# Fitting a minibinder to a bacterial peptidase domain

The surface this binder covers combines exposed hydrophobic side chains with stretches of loop backbone available for hydrogen bonds. It belongs to a bacterial Peptidase M15A C-terminal domain-containing protein.

Target sequence: MITLTEYYMGRDREFPEEFEGANVEHNAKFLLHQVNGLLKSLNIDNVEVRSGWRPRVINEKVGGSSRSYHIVGRAIDIADPLGGLGIILSQNPEKLRAHQLWLEDPQKTKTWVHLDNGIRKDRESRIFLP

Starting minibinder, 71 residues: SDDDEDSPKGAANKRLLKRLLAELFRANPDASDEELQALSIAIMVKNGISAMVFSRVGRVSYAEFMAAKAQ

Structure prediction before any mutation:
Amino acid sequence: MITLTEYYMGRDREFPEEFEGANVEHNAKFLLHQVNGLLKSLNIDNVEVRSGWRPRVINEKVGGSSRSYHIVGRAIDIADPLGGLGIILSQNPEKLRAHQLWLEDPQKTKTWVHLDNGIRKDRESRIFLP
Amino acid sequence: SDDDEDSPKGAANKRLLKRLLAELFRANPDASDEELQALSIAIMVKNGISAMVFSRVGRVSYAEFMAAKAQ
């Protein structure tokens, strides 16, 4: 199970005003409920958070979109160095939907998977293109 | 389930995959992560290994390779 501590990566203490102002704790609790539910439904454990909550300055440094769901605690990147998790998630769009999650196209993220609970145009695959 | 790593088929696939990935990594010490991923997925497909076994075993095997490389 992914914890809030793993998701925050210490950034909640480094940027406390932005953390509170963007309502990150509320959003992150909901996101991790959805993500941990998805992982449990697939019998996946022992995952590594590549990126969790991203304050705006961190988001800019990593080249993220100014509208990234990471900024508001609604997206997570999970390490996937050999691509196995991306394959599993792509094969289970019904589970992505059941947990209200979107998967970024694994061909664009190759060594991680990006999941978010953002508002997007509906697609049966639950996969979006950046 | 039939494809979990504790089933007889899953345990055999786990051992096979560990050996094949170790051989792959040894043969390709300078390959990029993207190259290793493509070759590893080809191994999974060729040998009929489920994505679940691949994901679990691959993560451990990759971490072991990276740890050995850092020494």

At the start, binder Phe25, Gln37, Ser40, Phe54 and Tyr62 surround target Leu82, which sits in a loop. Binder Ile41, Met44 and Ala51 cover target Ile87 in the adjoining helix, while binder Arg56 and Arg59 reach the target loop containing Asn43 and Asp45.

Every structure and change in binding described here is computed, not measured. Each step makes replacements in the working design, the best binder so far, and is compared with it.

## The contact faces of helices 2 and 3

Q: In step 1, what does Q37Y/S55N/Y62I do?

A: Predicted affinity decreases sharply. Binder Gln37 hydrogen-bonds to the backbone of target Pro81 and Lys110, binder Ser55 lies against target Gly84 and Ile88, and binder Tyr62 covers target Pro81 and Leu82. The variant cannot be placed reliably, so the loss cannot be assigned to one replacement.

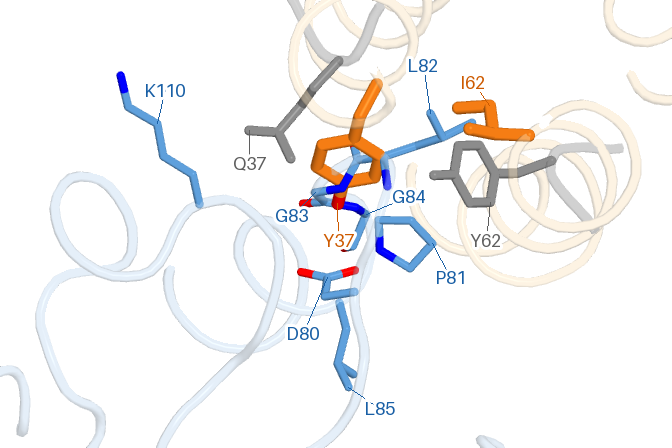
Q37Y and Y62I are overlaid on the earlier pose near target Pro81, Leu82 and Lys110, with old side chains gray, new ones orange and target residues blue. Each close-up shows one of several predicted models, with close polar atoms joined by dashes; the discussion ignores those that don't recur across predictions.

Q: How does Q37E/M52A/F54Y fare in step 2?

A: It is expected to be a much weaker binder, and its position is uncertain. Glutamate lacks the amide donor of binder Gln37, alanine shortens the side chain touching target Ile88, and tyrosine adds a hydroxyl near target Leu82. Any of these might contribute.

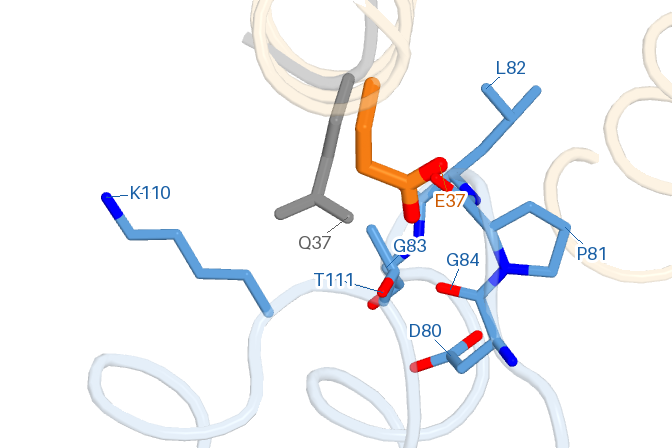
Q37E is overlaid on the earlier pose near target Pro81 and Lys110.

Q: What follows from Q37R/M52R in step 3?

A: Predicted affinity increases, and both replacements enter the working design. Binder Arg37 loses the hydrogen bond to target Pro81 but keeps the one to Lys110, and now rests against that lysine as well as Leu82 and Gly83. Binder Arg52 trades methionine's contact with target Ile88 for hydrogen bonds to the backbone of Leu42 and Asn43. Long hydrogen-bond donors plausibly suit these exposed carbonyls, though neither replacement is tested alone.

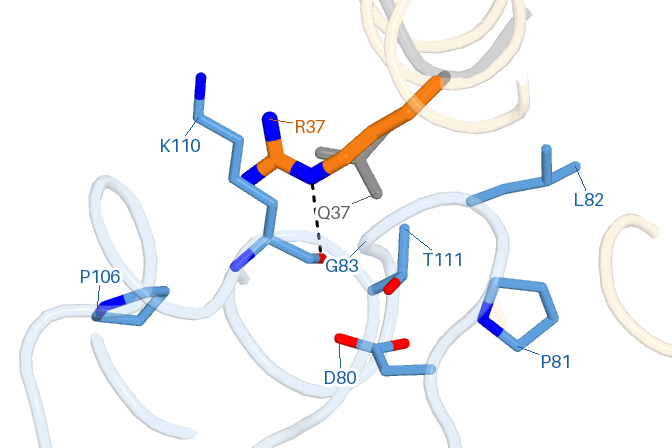
Q37R is shown beside target Leu82, Gly83 and Lys110.

Q: Step 4 makes E34P/A51S/R52L; what happens?

A: The combination is predicted to be strongly deleterious, with no dependable bound structure. Leucine cannot make the side-chain hydrogen bonds of binder Arg52, and serine brings polarity toward target Ile87. Proline replaces a residue touching target Lys110 and may also disturb binder helix 2.

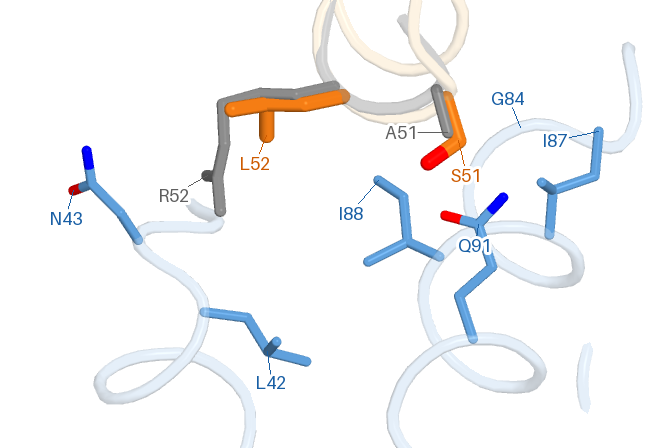
R52L and A51S are overlaid on the earlier pose near target Leu42, Asn43 and Ile87.

Q: And E34D/L36Y/R59Y, in step 5?

A: Predicted affinity falls steeply, and the new contacts are unresolved. Binder Arg59 had bonded to the backbone of target Asp45, which tyrosine may not reproduce. The other replacements shorten the side chain beside target Lys110 and enlarge one that only grazes Leu82.

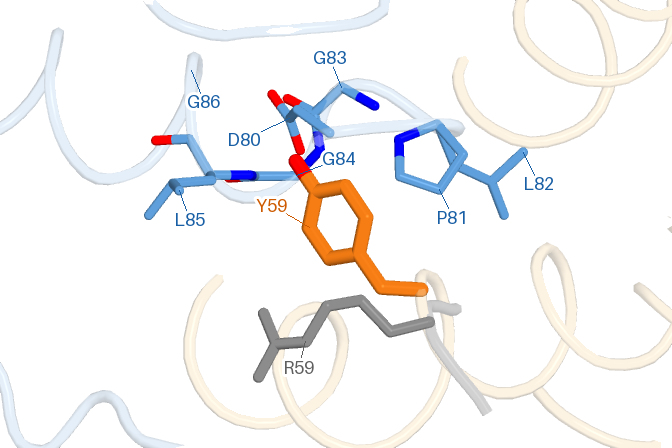
R59Y is overlaid on the earlier pose near target Asp80 and Leu82.

## Around target Leu82 and Gly84

Q: What is the effect of D33V/F54R in step 6?

A: A far weaker binder is expected, with no clear placement. Binder Asp33 is peripheral, whereas binder Phe54 lies on target Leu82 and Gly84. Putting a charge into that nonpolar contact is a plausible cause, although it is not isolated.

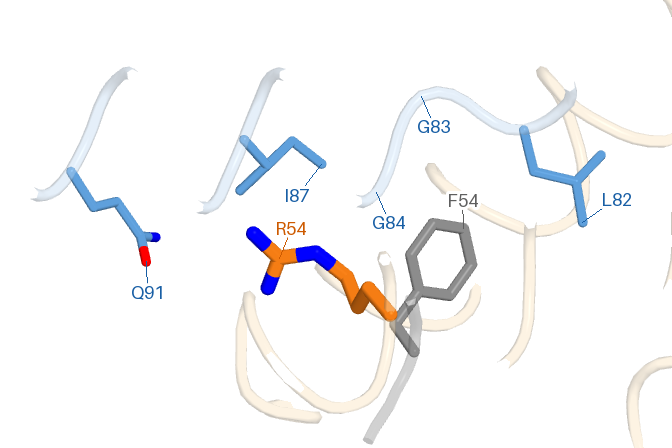
F54R is overlaid on the earlier pose near target Leu82 and Gly84.

Q: Where does F25R/I41M/S55F lead in step 7?

A: It leads to a large decrease in predicted affinity, and the fit becomes uncertain. Binder Ser55 sits against target Gly84, where a phenyl ring may lack room. The step also puts a charge near target Leu82 and reshapes the side chain on Ile87.

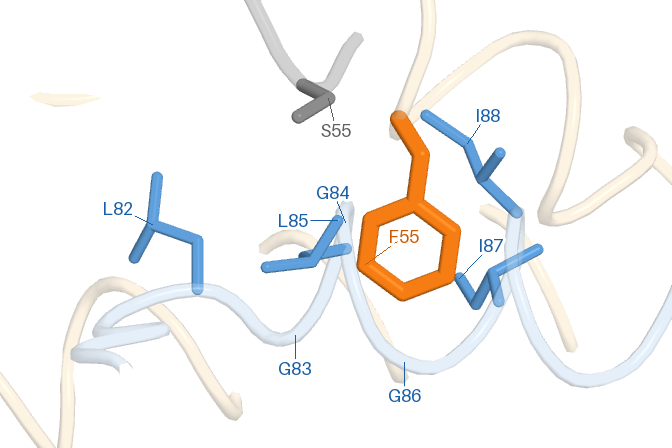
S55F is overlaid on the earlier pose near target Gly84 and Ile88.

Q: How does R37E/A51I/Y62L compare in step 8?

A: It is predicted to be highly deleterious, and no trustworthy complex emerges. As in step 2, glutamate cannot donate a hydrogen bond to the backbone of target Lys110. Isoleucine may crowd target Ile87, and leucine removes the ring covering target Pro81.

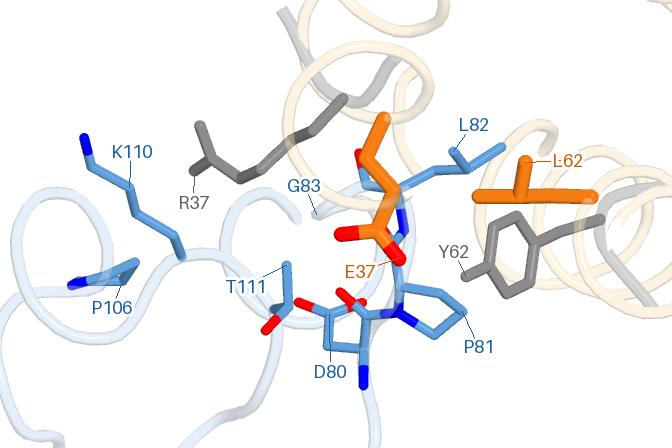
R37E and Y62L are overlaid on the earlier pose near target Pro81, Leu82 and Lys110.

Q: What about F54L/G58N in step 9?

A: This variant is expected to bind much more weakly, and its orientation is unsettled. Leucine stays hydrophobic but lacks the flat face that binder Phe54 offers target Leu82 and Gly84. Binder Gly58 just brushes target Leu82, so adding a side chain could obstruct close approach.

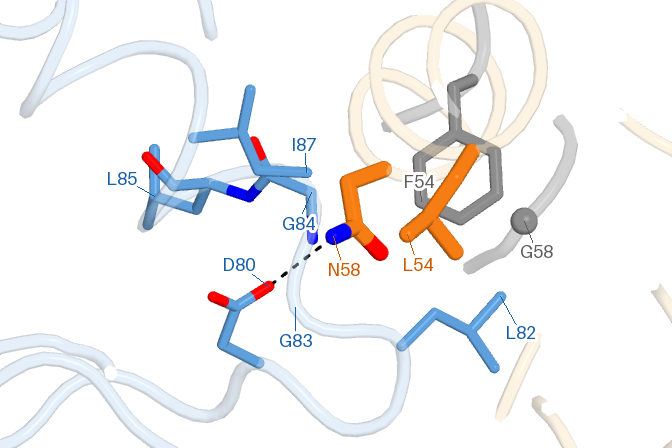
F54L and G58N are shown near target Leu82 and Gly84.

Q: Step 10 brings A11V/S55D/A68R; what results?

A: Predicted affinity increases greatly, and all three replacements join the working design. Binder Asp55 keeps serine's contact with target Gly84, adds Ile88 and hydrogen-bonds to the backbone of Leu85. Binder Arg59 also gains a bond to the backbone of target Ala79.

A carboxylate suits the free backbone NH groups at the start of a helix, which may outweigh the nearby negative charge of target Asp80. Binder positions 11 and 68 make no lasting target contact before or after, but indirect contributions cannot be excluded.

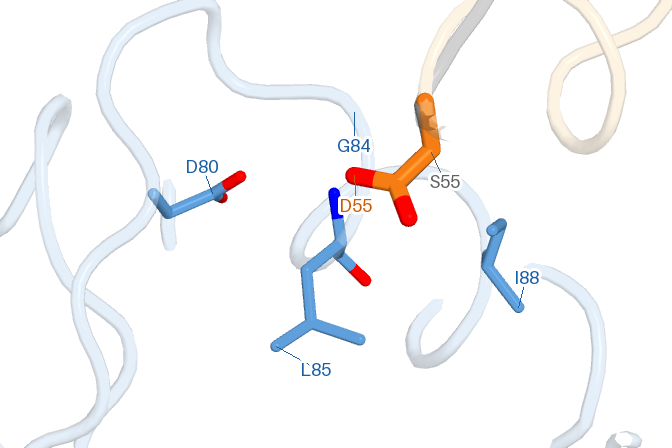
S55D is shown with target Asp80, Gly84, Leu85 and Ile88.

## Target Ile87 and the flanking loops

Q: What does I41V/R56F do in step 11?

A: The pair is predicted to be severely deleterious. Binder Val41 still touches target Ile87, but binder Phe56 has no steady partner, whereas arginine bonded to the backbone of target Asn43 and formed a salt bridge with Asp45. Losing these polar links is the likelier explanation, though the smaller valine may matter too.

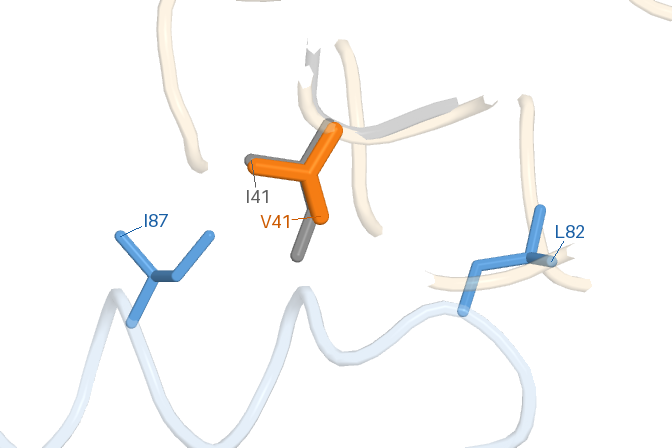
I41V is shown beside target Leu82 and Ile87.

Q: How does D33T/I41F/A51W turn out in step 12?

A: Predicted affinity drops a long way, leaving no reliable arrangement. Binder Ile41 and Ala51 both meet target Ile87, and two aromatic replacements probably overfill that space. The threonine replaces a residue that only skims target Pro81 and Thr111.

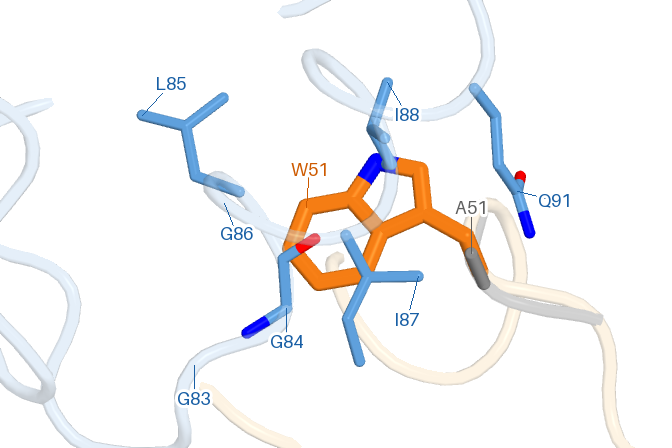
A51W is overlaid on the earlier pose near target Ile87 and Ile88.

Q: What comes of E23R/F54Y in step 13?

A: It is expected to be a far weaker binder, without a well-defined position. Binder Glu23 has no stable target contact, and tyrosine retains the ring that meets target Leu82 and Gly84. The contacts do not explain this result.

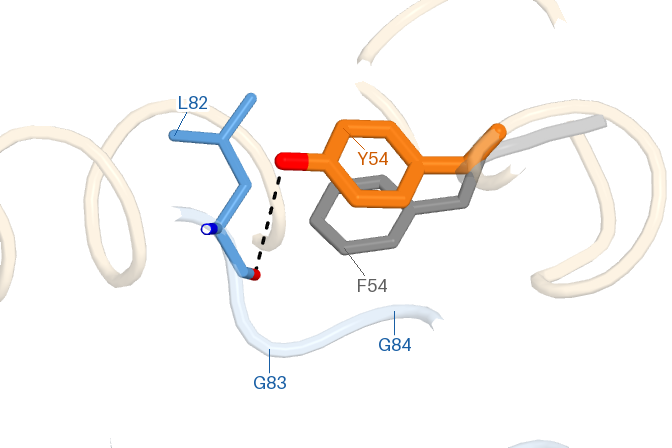
F54Y is shown with target Leu82, Gly83 and Gly84.

Q: And D33Y/R52N/R56Y, in step 14?

A: The set is predicted to be very deleterious, and its contacts cannot be established. Besides enlarging peripheral binder Asp33, it removes the arginines that reach target Leu42, Asn43 and Asp45. Asparagine is probably too short to substitute, and tyrosine cannot form the salt bridge.

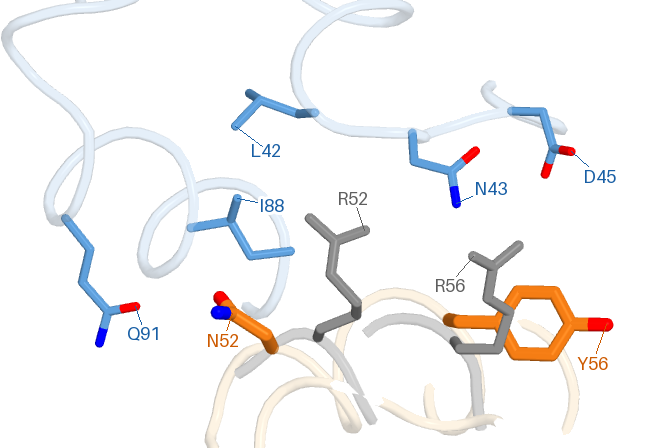
R52N and R56Y are overlaid on the earlier pose near target Leu42, Asn43 and Asp45.

Q: Step 15 makes L39K/F54Y; how does it compare?

A: It is predicted to be roughly neutral, so the working design stays unchanged. Binder Tyr54 keeps the contacts with target Leu82 and Gly84 and adds a hydrogen bond to the Leu82 backbone. Binder Arg59 gains a salt bridge with target Asp80, while binder position 39 remains without a steady contact. Tyrosine can therefore fit, but extra polar contacts need not bring a net gain, perhaps because those groups must give up water.

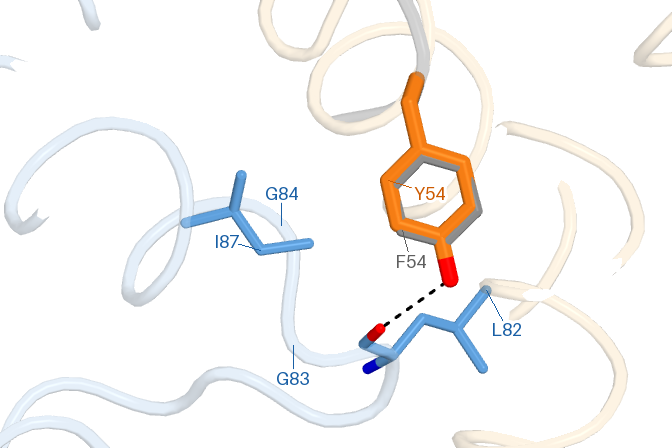
F54Y is shown with target Leu82, Gly84 and Ile87.

Q: What happens with S40I/R52Y/R59N in step 16?

A: Predicted affinity decreases greatly, with no convincing placement. Binder Arg52 and Arg59 had bonded to the backbone of target Leu42 and Ala79, respectively, and their replacements differ in reach and geometry. Isoleucine may also be too bulky where binder Ser40 meets target Leu82.

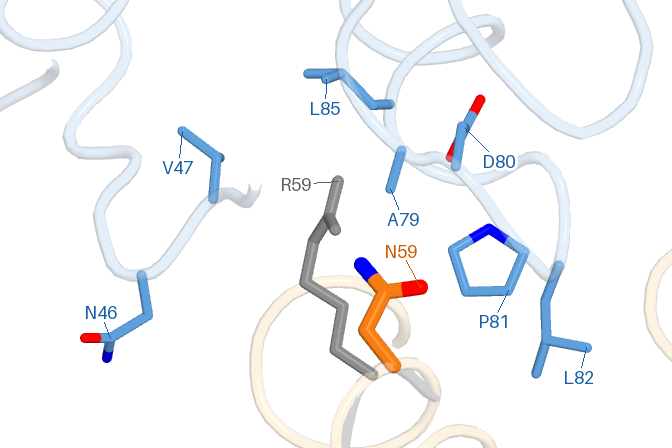
R59N is overlaid on the earlier pose near target Ala79 and Asp80.

Q: What does A42P/F54Y yield in step 17?

A: A much weaker binder is expected, and the bound geometry is unclear. Binder Ala42 has no persistent target contact, but it lies within helix 2, near the residues covering target Ile87. Since F54Y is tolerated in step 15, helix distortion by proline is a reasonable inference.

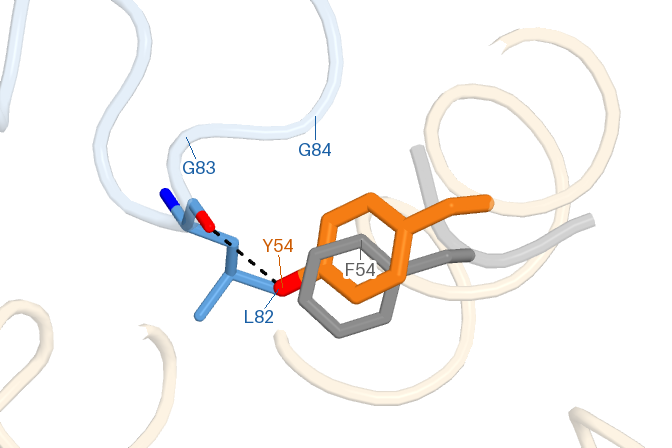
F54Y is shown beside target Leu82 and Gly84.

Q: How does A51N/F54M/R56Q fare in step 18?

A: It is predicted to be strongly deleterious, and the binder cannot be confidently positioned. Asparagine brings a polar group toward target Ile87, methionine removes the ring on Leu82, and glutamine lacks the charge that pairs with Asp45. Their individual effects are unknown.

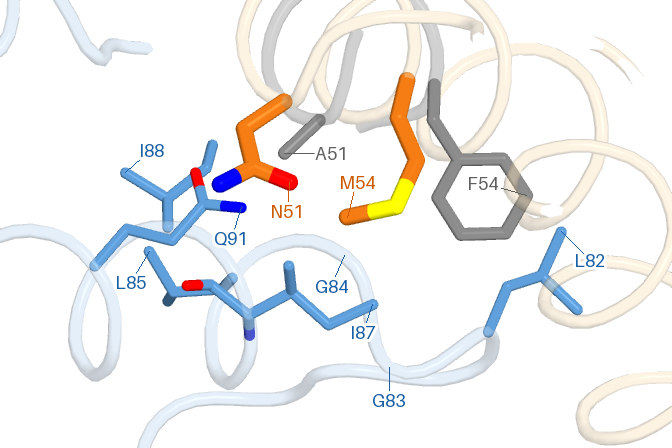
A51N and F54M are overlaid on the earlier pose near target Leu82, Gly84 and Ile87.

## The whole interface

The best design is the one from step 10, carrying A11V/Q37R/M52R/S55D/A68R. It is expected to be a far stronger binder than the starting design, and its interface is modelled with confidence.

Final sequence: SDDDEDSPKGVANKRLLKRLLAELFRANPDASDEELRALSIAIMVKNGISARVFDRVGRVSYAEFMARKAQ

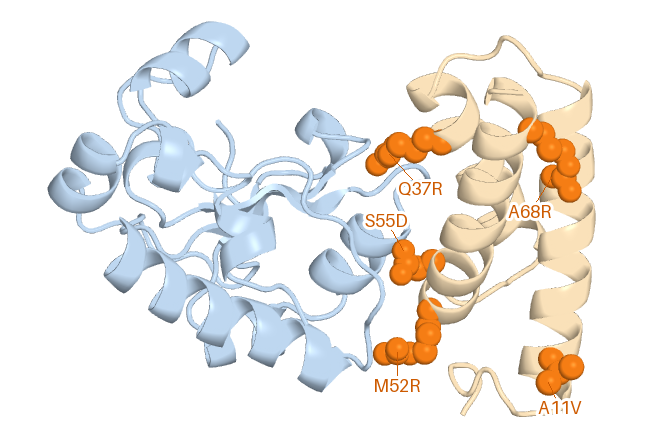
The final complex shows the target in pale blue and the binder in pale orange, with side chains that differ from the start as orange spheres.

The predictions favor a closely fitted hydrophobic center. Binder Phe25, Phe54 and Tyr62, with the small Ser40, enclose target Leu82, while binder Ile41, Met44 and the small Ala51 cover target Ile87. An aromatic ring appears preferable at binder position 54, where tyrosine is tolerated in one combination only.

Around this center, the predictions favor side chains that bond to the target's backbone: arginines at binder positions 37, 52, 56 and 59, and aspartate at 55, facing the start of a target helix. Binder Arg56 also pairs with target Asp45.

They disfavor combinations that remove those arginines, add bulk at binder positions 40, 51 or 58, put a large ring at 55 or a charge at 54, or introduce proline into helix 2. Because every step changes several residues, these preferences remain inferences about individual positions.